The site on this ImmA/IrrE family metallo-endopeptidase from Lactobacillus poses a problem of mixed chemistry. Its strands display valine, leucine and isoleucine side chains alongside a glutamate, while a helix contributes a histidine and a loop brings a tyrosine and an aspartate. A binder has to cover the greasy parts without stranding the polar groups among them. Here the candidate is a helical minibinder of 64 residues.

The target sequence is: MTTAEQNRQELIDWLLAYAKKHEIVVEFVDVNPTYRPLSLKQHRLAIININWYRPEEVPFSIGHEIGHIMLANGDLDSHRNQTFAGHNSEEDPADIFSVKLIYDYSCRKGDCFEEPGLFMQSYGIPDRVTDITKELFKRK

The starting binder is: SIIDLIRTFEKQARKTGGLTKEELEQFIDMFQEAFKANDKNPKNRKLSEEEKKDIIRRLKELLN

Here is the predicted structure of the unmutated complex.
Amino acid sequence: MTTAEQNRQELIDWLLAYAKKHEIVVEFVDVNPTYRPLSLKQHRLAIININWYRPEEVPFSIGHEIGHIMLANGDLDSHRNQTFAGHNSEEDPADIFSVKLIYDYSCRKGDCFEEPGLFMQSYGIPDRVTDITKELFKRK
Amino acid sequence: SIIDLIRTFEKQARKTGGLTKEELEQFIDMFQEAFKANDKNPKNRKLSEEEKKDIIRRLKELLN
């Protein structure tokens, strides 16, 4: 296993531990490479495609589905979706949740990036959430 | 395994009274794709058609 694959697995393990702490069940399924992850929000179940065509994004997908579940149920750690001052309300709160959760992990690892681009590249944050990530870095 | 997945799915779905029709349709589609992937991997035990039908029947029983 490469160093990048090892780092990704460490993040996945941390996210699974986070999910377990919050009574969220995460299951992995092997389906076609473009099958998007799913969740049963009230039932606290996330389904993640282990065959996703961009494997570097799998951790973000886990955080995203956890976010859907946490936000839908008003879970105690939902502060991760708190709006930024001036934040555009059109953005998906689960994306905000996932970016913040993975950023917290990065700081715990001692990486605590100063630049959003380096953080996104290092942790597989999808380009579609660039604006969310830039906003996070303005306010950290 | 797929067998473990359906057991987990049933357990979680029943916690709050089952699935909506939209959720059911979505997850039937997902399980059909999972059957294909399972059968393509030679390390996996191939599910019989009867086992697949049973899984779909169990999913349909979760309808709210």

Every structure and every effect on binding here is a computer prediction, not a measurement. In the starting model, the binder's first helix runs past target V25, E27, V29 and L45 and ends near target H43. Its second helix covers target L38, L40 and I47 and reaches the loop bearing target Y35. Each step mutates the running best and is judged against it.

Step 1 changes D to R at position 4 and F to V at position 9, and the design is predicted to bind better. Both sit in the first helix. The aspartate has no steady partner, whereas the arginine forms a salt bridge with target E27. The phenylalanine lies against target L40 and L45, while the smaller valine only grazes L45. Contacts around target H43 also shift: backbone hydrogen bonds from binder A13 and G18 give way to a hydrogen bond from binder E23 and packing by binder T16 and L19. Charge pairing is an attractive explanation, but the two mutations cannot be credited separately. Both are carried forward.

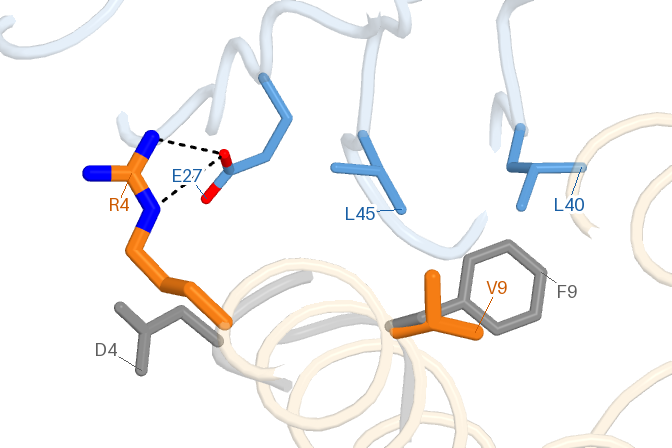
D to R at position 4 and F to V at position 9, with old side chains in gray, new ones in orange, and target E27, L40 and L45 in blue. Here and below, any dashes link polar atoms that lie close in one sampled model; only those that persist from model to model count as bonds in the text.

Step 2, T to Q at position 8 with Q to S at position 12, brings a large predicted loss. Binder T8 hydrogen-bonds to target E27; its replacement rests against target V25 and E27 without that bond. One turn along, binder Q12 lies across target V25 and L45 and bonds to the backbone of target H43, but serine keeps only the L45 contact. Either lost hydrogen bond could matter, and neither mutation is kept.

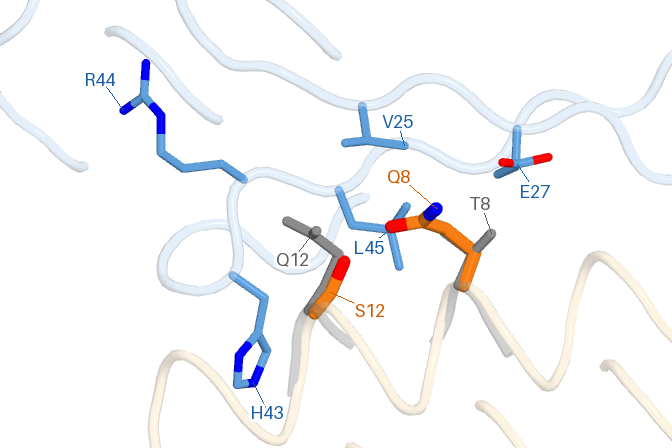
T to Q at position 8 and Q to S at position 12, beside target V25, E27, H43 and L45.

In step 3, T to L at position 16 comes with E to R at position 23, and predicted affinity falls sharply. Both original side chains hydrogen-bond to target H43. Leucine touches target Q42 and H43 but has no hydroxyl to offer. Arginine, in the second helix, finds no stable partner, giving up the glutamate's contact with target L40 too. Depriving the histidine of its polar partners is the likely cost, and the pair is dropped.

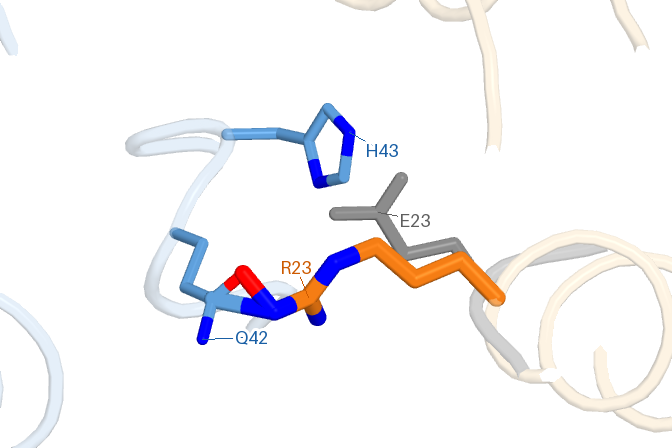
E to R at position 23 near target Q42 and H43, with the old binder laid onto the new pose.

With M to Y at position 30, step 4 is predicted to bind far worse. This second-helix methionine sits against target Y35 and I47, and its backbone hydrogen-bonds to Y35. Tyrosine touches both and adds target L38, but the backbone bond disappears, as does one between binder E33 and target N32. The rigid ring may be too bulky to let the helix settle against the loop. Methionine stays.

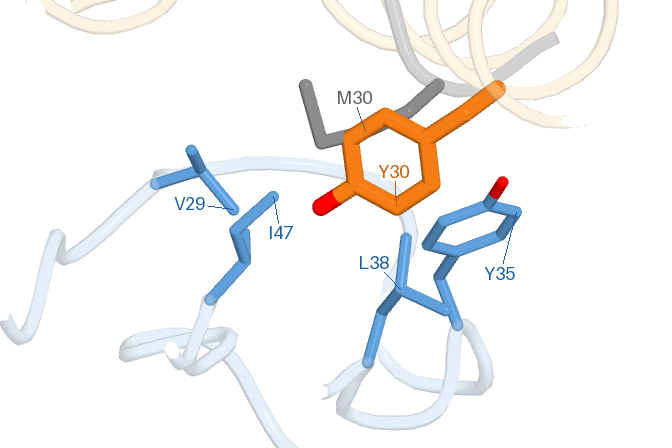
M to Y at position 30, among target V29, Y35, L38 and I47.

Step 5 pairs T to R at position 8 with A to Y at position 34, and predicted affinity is much lower. Locally, both look productive: arginine makes a salt bridge with target E27 and touches target V25, and tyrosine covers target V29, D30 and V31, which alanine only brushes. Elsewhere, however, binder L5 loses target V29 and binder M30 loses target I47. The added bulk perhaps props the helices away from the hydrophobic strands. The running best is unchanged.

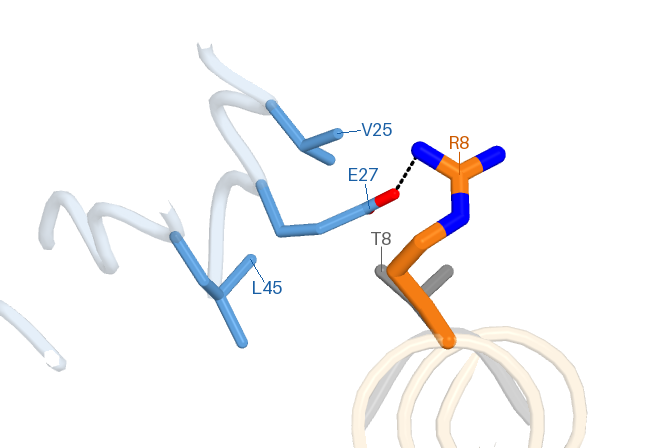
T to R at position 8, with target V25, E27 and L45.

Step 6 makes L to W at position 5 and E to H at position 23, a combination predicted to be very harmful. Beforehand, the leucine contacts target E27 and V29, and the glutamate engages target L40 and H43. Afterwards, the binder cannot be placed reliably, so there are no new contacts to interpret. Crowding by tryptophan is plausible but unproven, and both mutations are discarded.

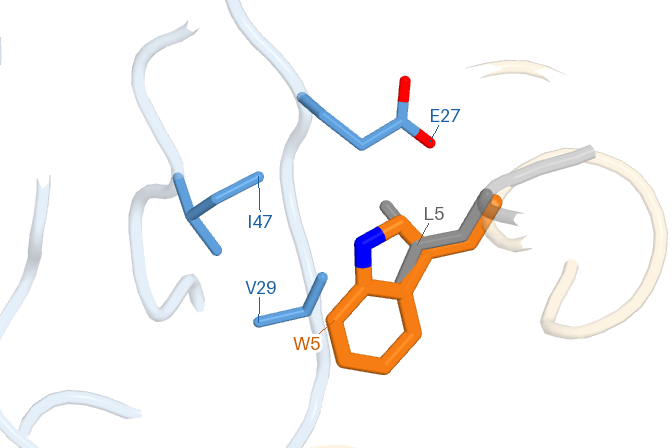
L to W at position 5, with target E27, V29 and I47.

Step 7 tries E to W at position 23 alone, for a large predicted loss. The indole lies against target S39 and L40 but does not reproduce the glutamate's hydrogen bond to target H43. Binder L19 also leaves that histidine, although the backbone of binder G18 bonds to it. Extra hydrophobic surface seems a poor exchange for the carboxylate, which stays.

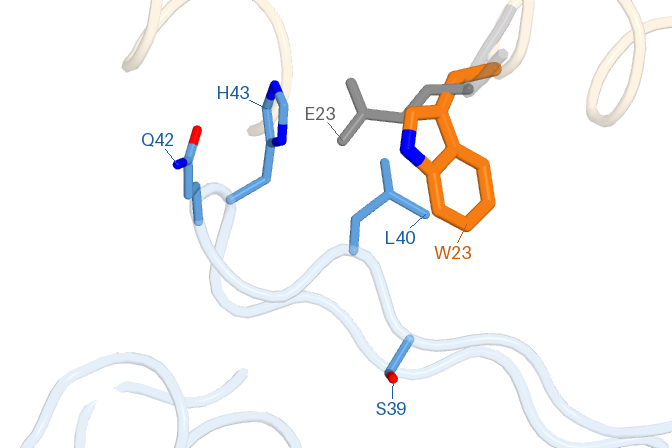
E to W at position 23, beside target S39, L40, Q42 and H43.

After A to W at position 34 in step 8, predicted affinity falls. Where alanine hardly reaches target V29, D30 and V31, tryptophan covers them and hydrogen-bonds to the D30 backbone. Binder M30 picks up target V29 but loses target I47, and binder L5 loses target V29. The same losses accompany tyrosine in step 5, which suggests that a large ring here disturbs the neighboring packing. Alanine is retained.

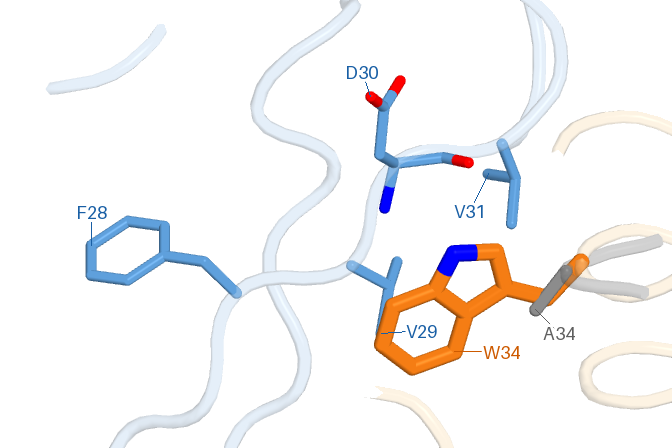
A to W at position 34, against target F28, V29, D30 and V31.

Step 9, E to T at position 23, is predicted to bind worse. Threonine preserves the contact with target L40, but not the hydrogen bond to target H43, probably because it is too short. The backbone bond from binder G18 to the histidine returns, apparently without making up the difference. The mutation is not kept.

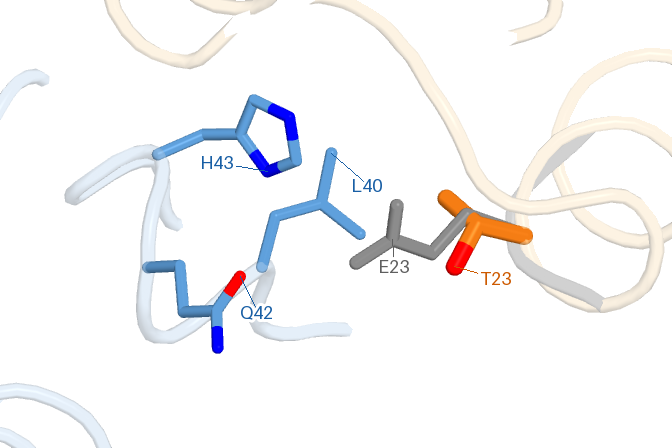
E to T at position 23, near target L40, Q42 and H43.

Step 10 changes Q to Y at position 12, and predicted affinity drops steeply. Tyrosine holds on to target V25 but loses target L45 and the bond to the target H43 backbone, while binder L19 slips off H43. A small and a large replacement have now both lost that bond, this time with no accompanying mutation. Glutamine stays, and seems to combine a suitable length for packing with a well-placed amide.

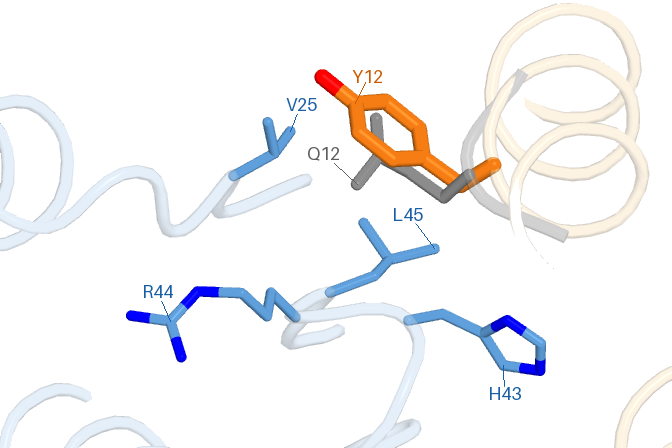
Q to Y at position 12, with target V25, H43, R44 and L45.

In step 11, T to I at position 8 is predicted to be harmless, though no improvement. Isoleucine, beta-branched like threonine, still leans on target E27 but cannot hydrogen-bond to it. Around target H43, backbone bonds from binder Q12 and G18 appear, while the bond from binder E23 and packing by binder T16 and L19 vanish. Shape may therefore matter more than the hydroxyl at position 8, and the E23 bond can apparently be compensated in some arrangements. The running best keeps threonine.

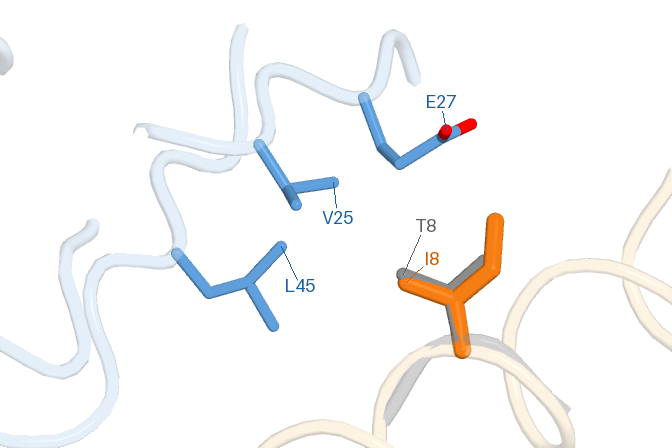
T to I at position 8, beside target V25, E27 and L45.

Step 12 substitutes E to Y at position 23 and gives a predicted loss. Tyrosine meets target L40, as glutamate does, but makes no hydrogen bond to target H43. Since this side chain is long, reach alone seems insufficient; the charge or geometry of the carboxylate may be what suits the spot. Glutamate remains.

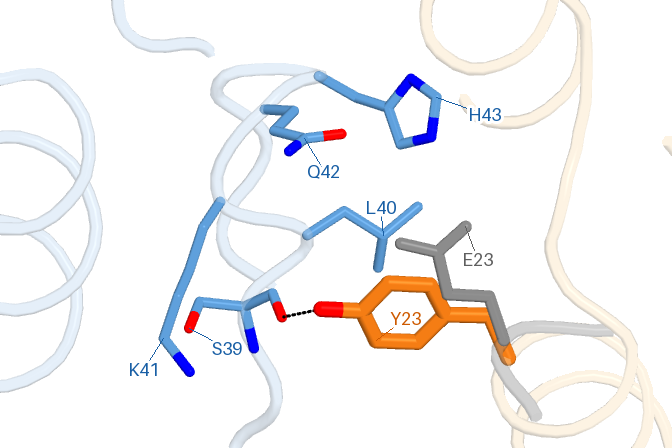
E to Y at position 23, alongside target S39 through H43.

Step 13 is L to A at position 5, and predicted affinity rises. Leucine presses against target E27 and V29, which alanine scarcely reaches. In exchange, binder R4 now lies along target E27 and binder M30 gains target V29. A reasonable inference is that the smaller residue lets its neighbors seat more closely, which would also fit the result with tryptophan in step 6. Alanine joins the running best.

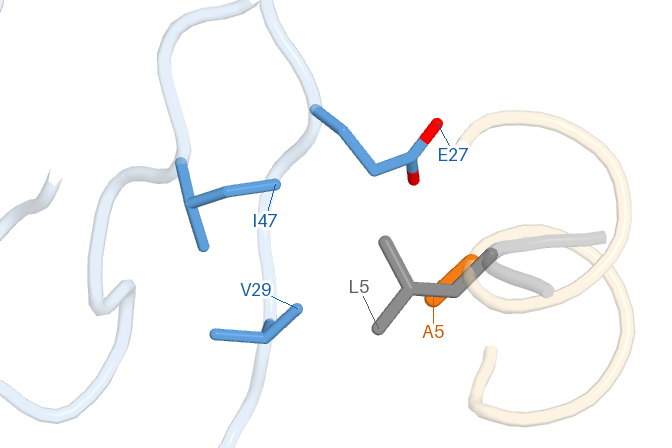
L to A at position 5, with target E27, V29 and I47.

Step 14 is A to G at position 37, and the design is predicted to bind far worse. The alanine methyl, on the second helix, rests on target V31; glycine loses that contact and only skims target D30. Farther away, binder A5 gains contact with target E27, but binder R4 and E23 lose their packing against target E27 and H43, respectively. Glycine also tends to destabilize helices, so the cost may go beyond one missing methyl. Alanine stays.

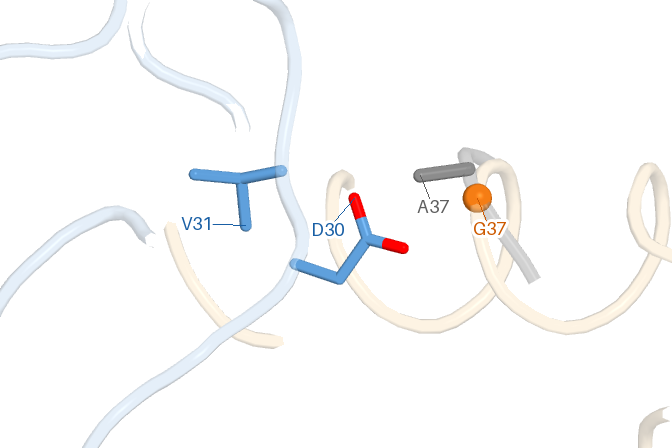
A to G at position 37, next to target D30 and V31.

For step 15, E to H at position 23, predicted affinity is lower. Now separated from the tryptophan of step 6, histidine keeps target L40 but neither touches nor bonds to target H43. The binder G18 backbone again bonds there, and binder M30 loses target I47. Like every other replacement tried here, it fails to reproduce the glutamate's interaction with H43, and it is set aside.

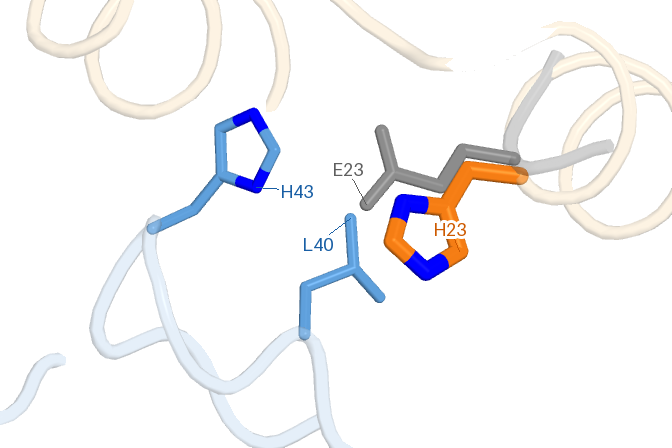
E to H at position 23, with target L40 and H43.

Step 16, M to L at position 30, yields a predicted gain. Leucine preserves the packing against target Y35 and I47 and the backbone hydrogen bond to Y35. It gives up target V29, while binder A5 settles against target E27. The contacts alone do not explain the gain. Leucine is less flexible than methionine and less bulky than tyrosine, so it may fill this space at a lower cost. It is carried forward.

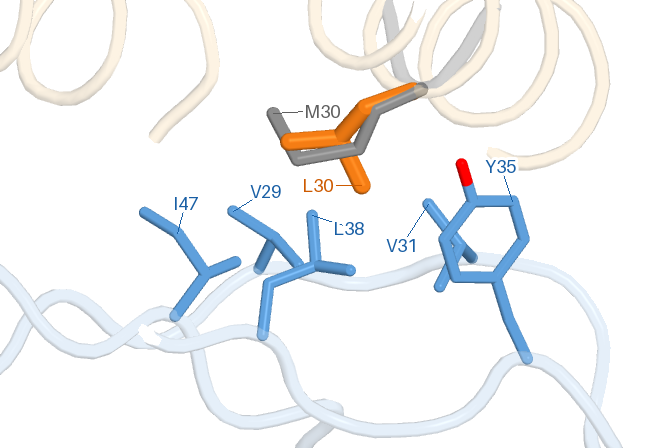
M to L at position 30, among target V29, V31, Y35, L38 and I47.

Step 17 changes Q to V at position 26 and leaves predicted affinity about the same. This second-helix glutamine makes only glancing contact with target Y35 and L38. Valine sits more firmly against L38, but the backbone bond from binder L30 to target Y35 is lost. The two effects may cancel, and glutamine is retained.

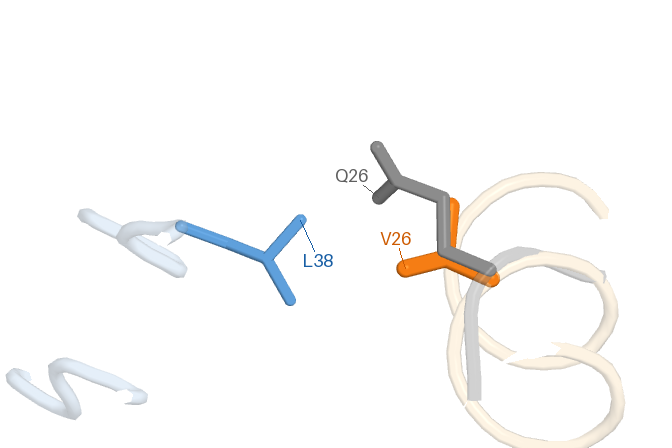
Q to V at position 26, beside target L38.

The overall best is the design from step 16, which carries D to R at position 4, L to A at position 5, F to V at position 9 and M to L at position 30. It is predicted to bind far better than the start, and its interface is modelled with confidence.

Its sequence is: SIIRAIRTVEKQARKTGGLTKEELEQFIDLFQEAFKANDKNPKNRKLSEEEKKDIIRRLKELLN

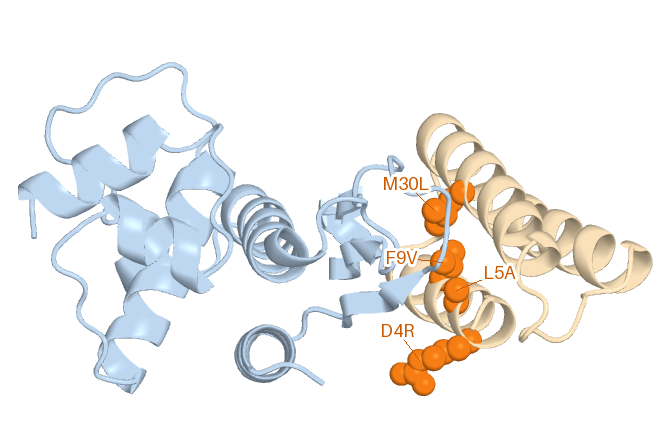
The whole final complex, with the target in pale blue, the binder in pale orange and the side chains that differ from the start as orange spheres.

Against this target, the predictions favor well-placed polar groups around modestly sized hydrophobic side chains. Facing target E27, they favor arginine at binder position 4 (tested only together with valine at 9), a small residue at 5, and a beta-branched one at 8, where threonine and isoleucine do about equally well. Around target H43, they favor binder Q12 for its bond to the backbone and binder E23, which outperforms every substitute tried. Binder T16 also bonds there, though it is never varied alone.

Along the second helix, the predictions favor leucine at binder position 30 against target Y35 and I47, and alanine at 34 and 37, while position 26 accepts glutamine or valine. Binder F27 covers target L40 and I47, and binder D29 and E33 hydrogen-bond to target Y35 and N32, respectively, but these positions are untested. The changes to avoid are aromatic rings at binder positions 12, 23, 30 and 34, probably also at 5, and glycine at 37. In these models, a larger side chain that gains contacts of its own often costs its neighbors theirs.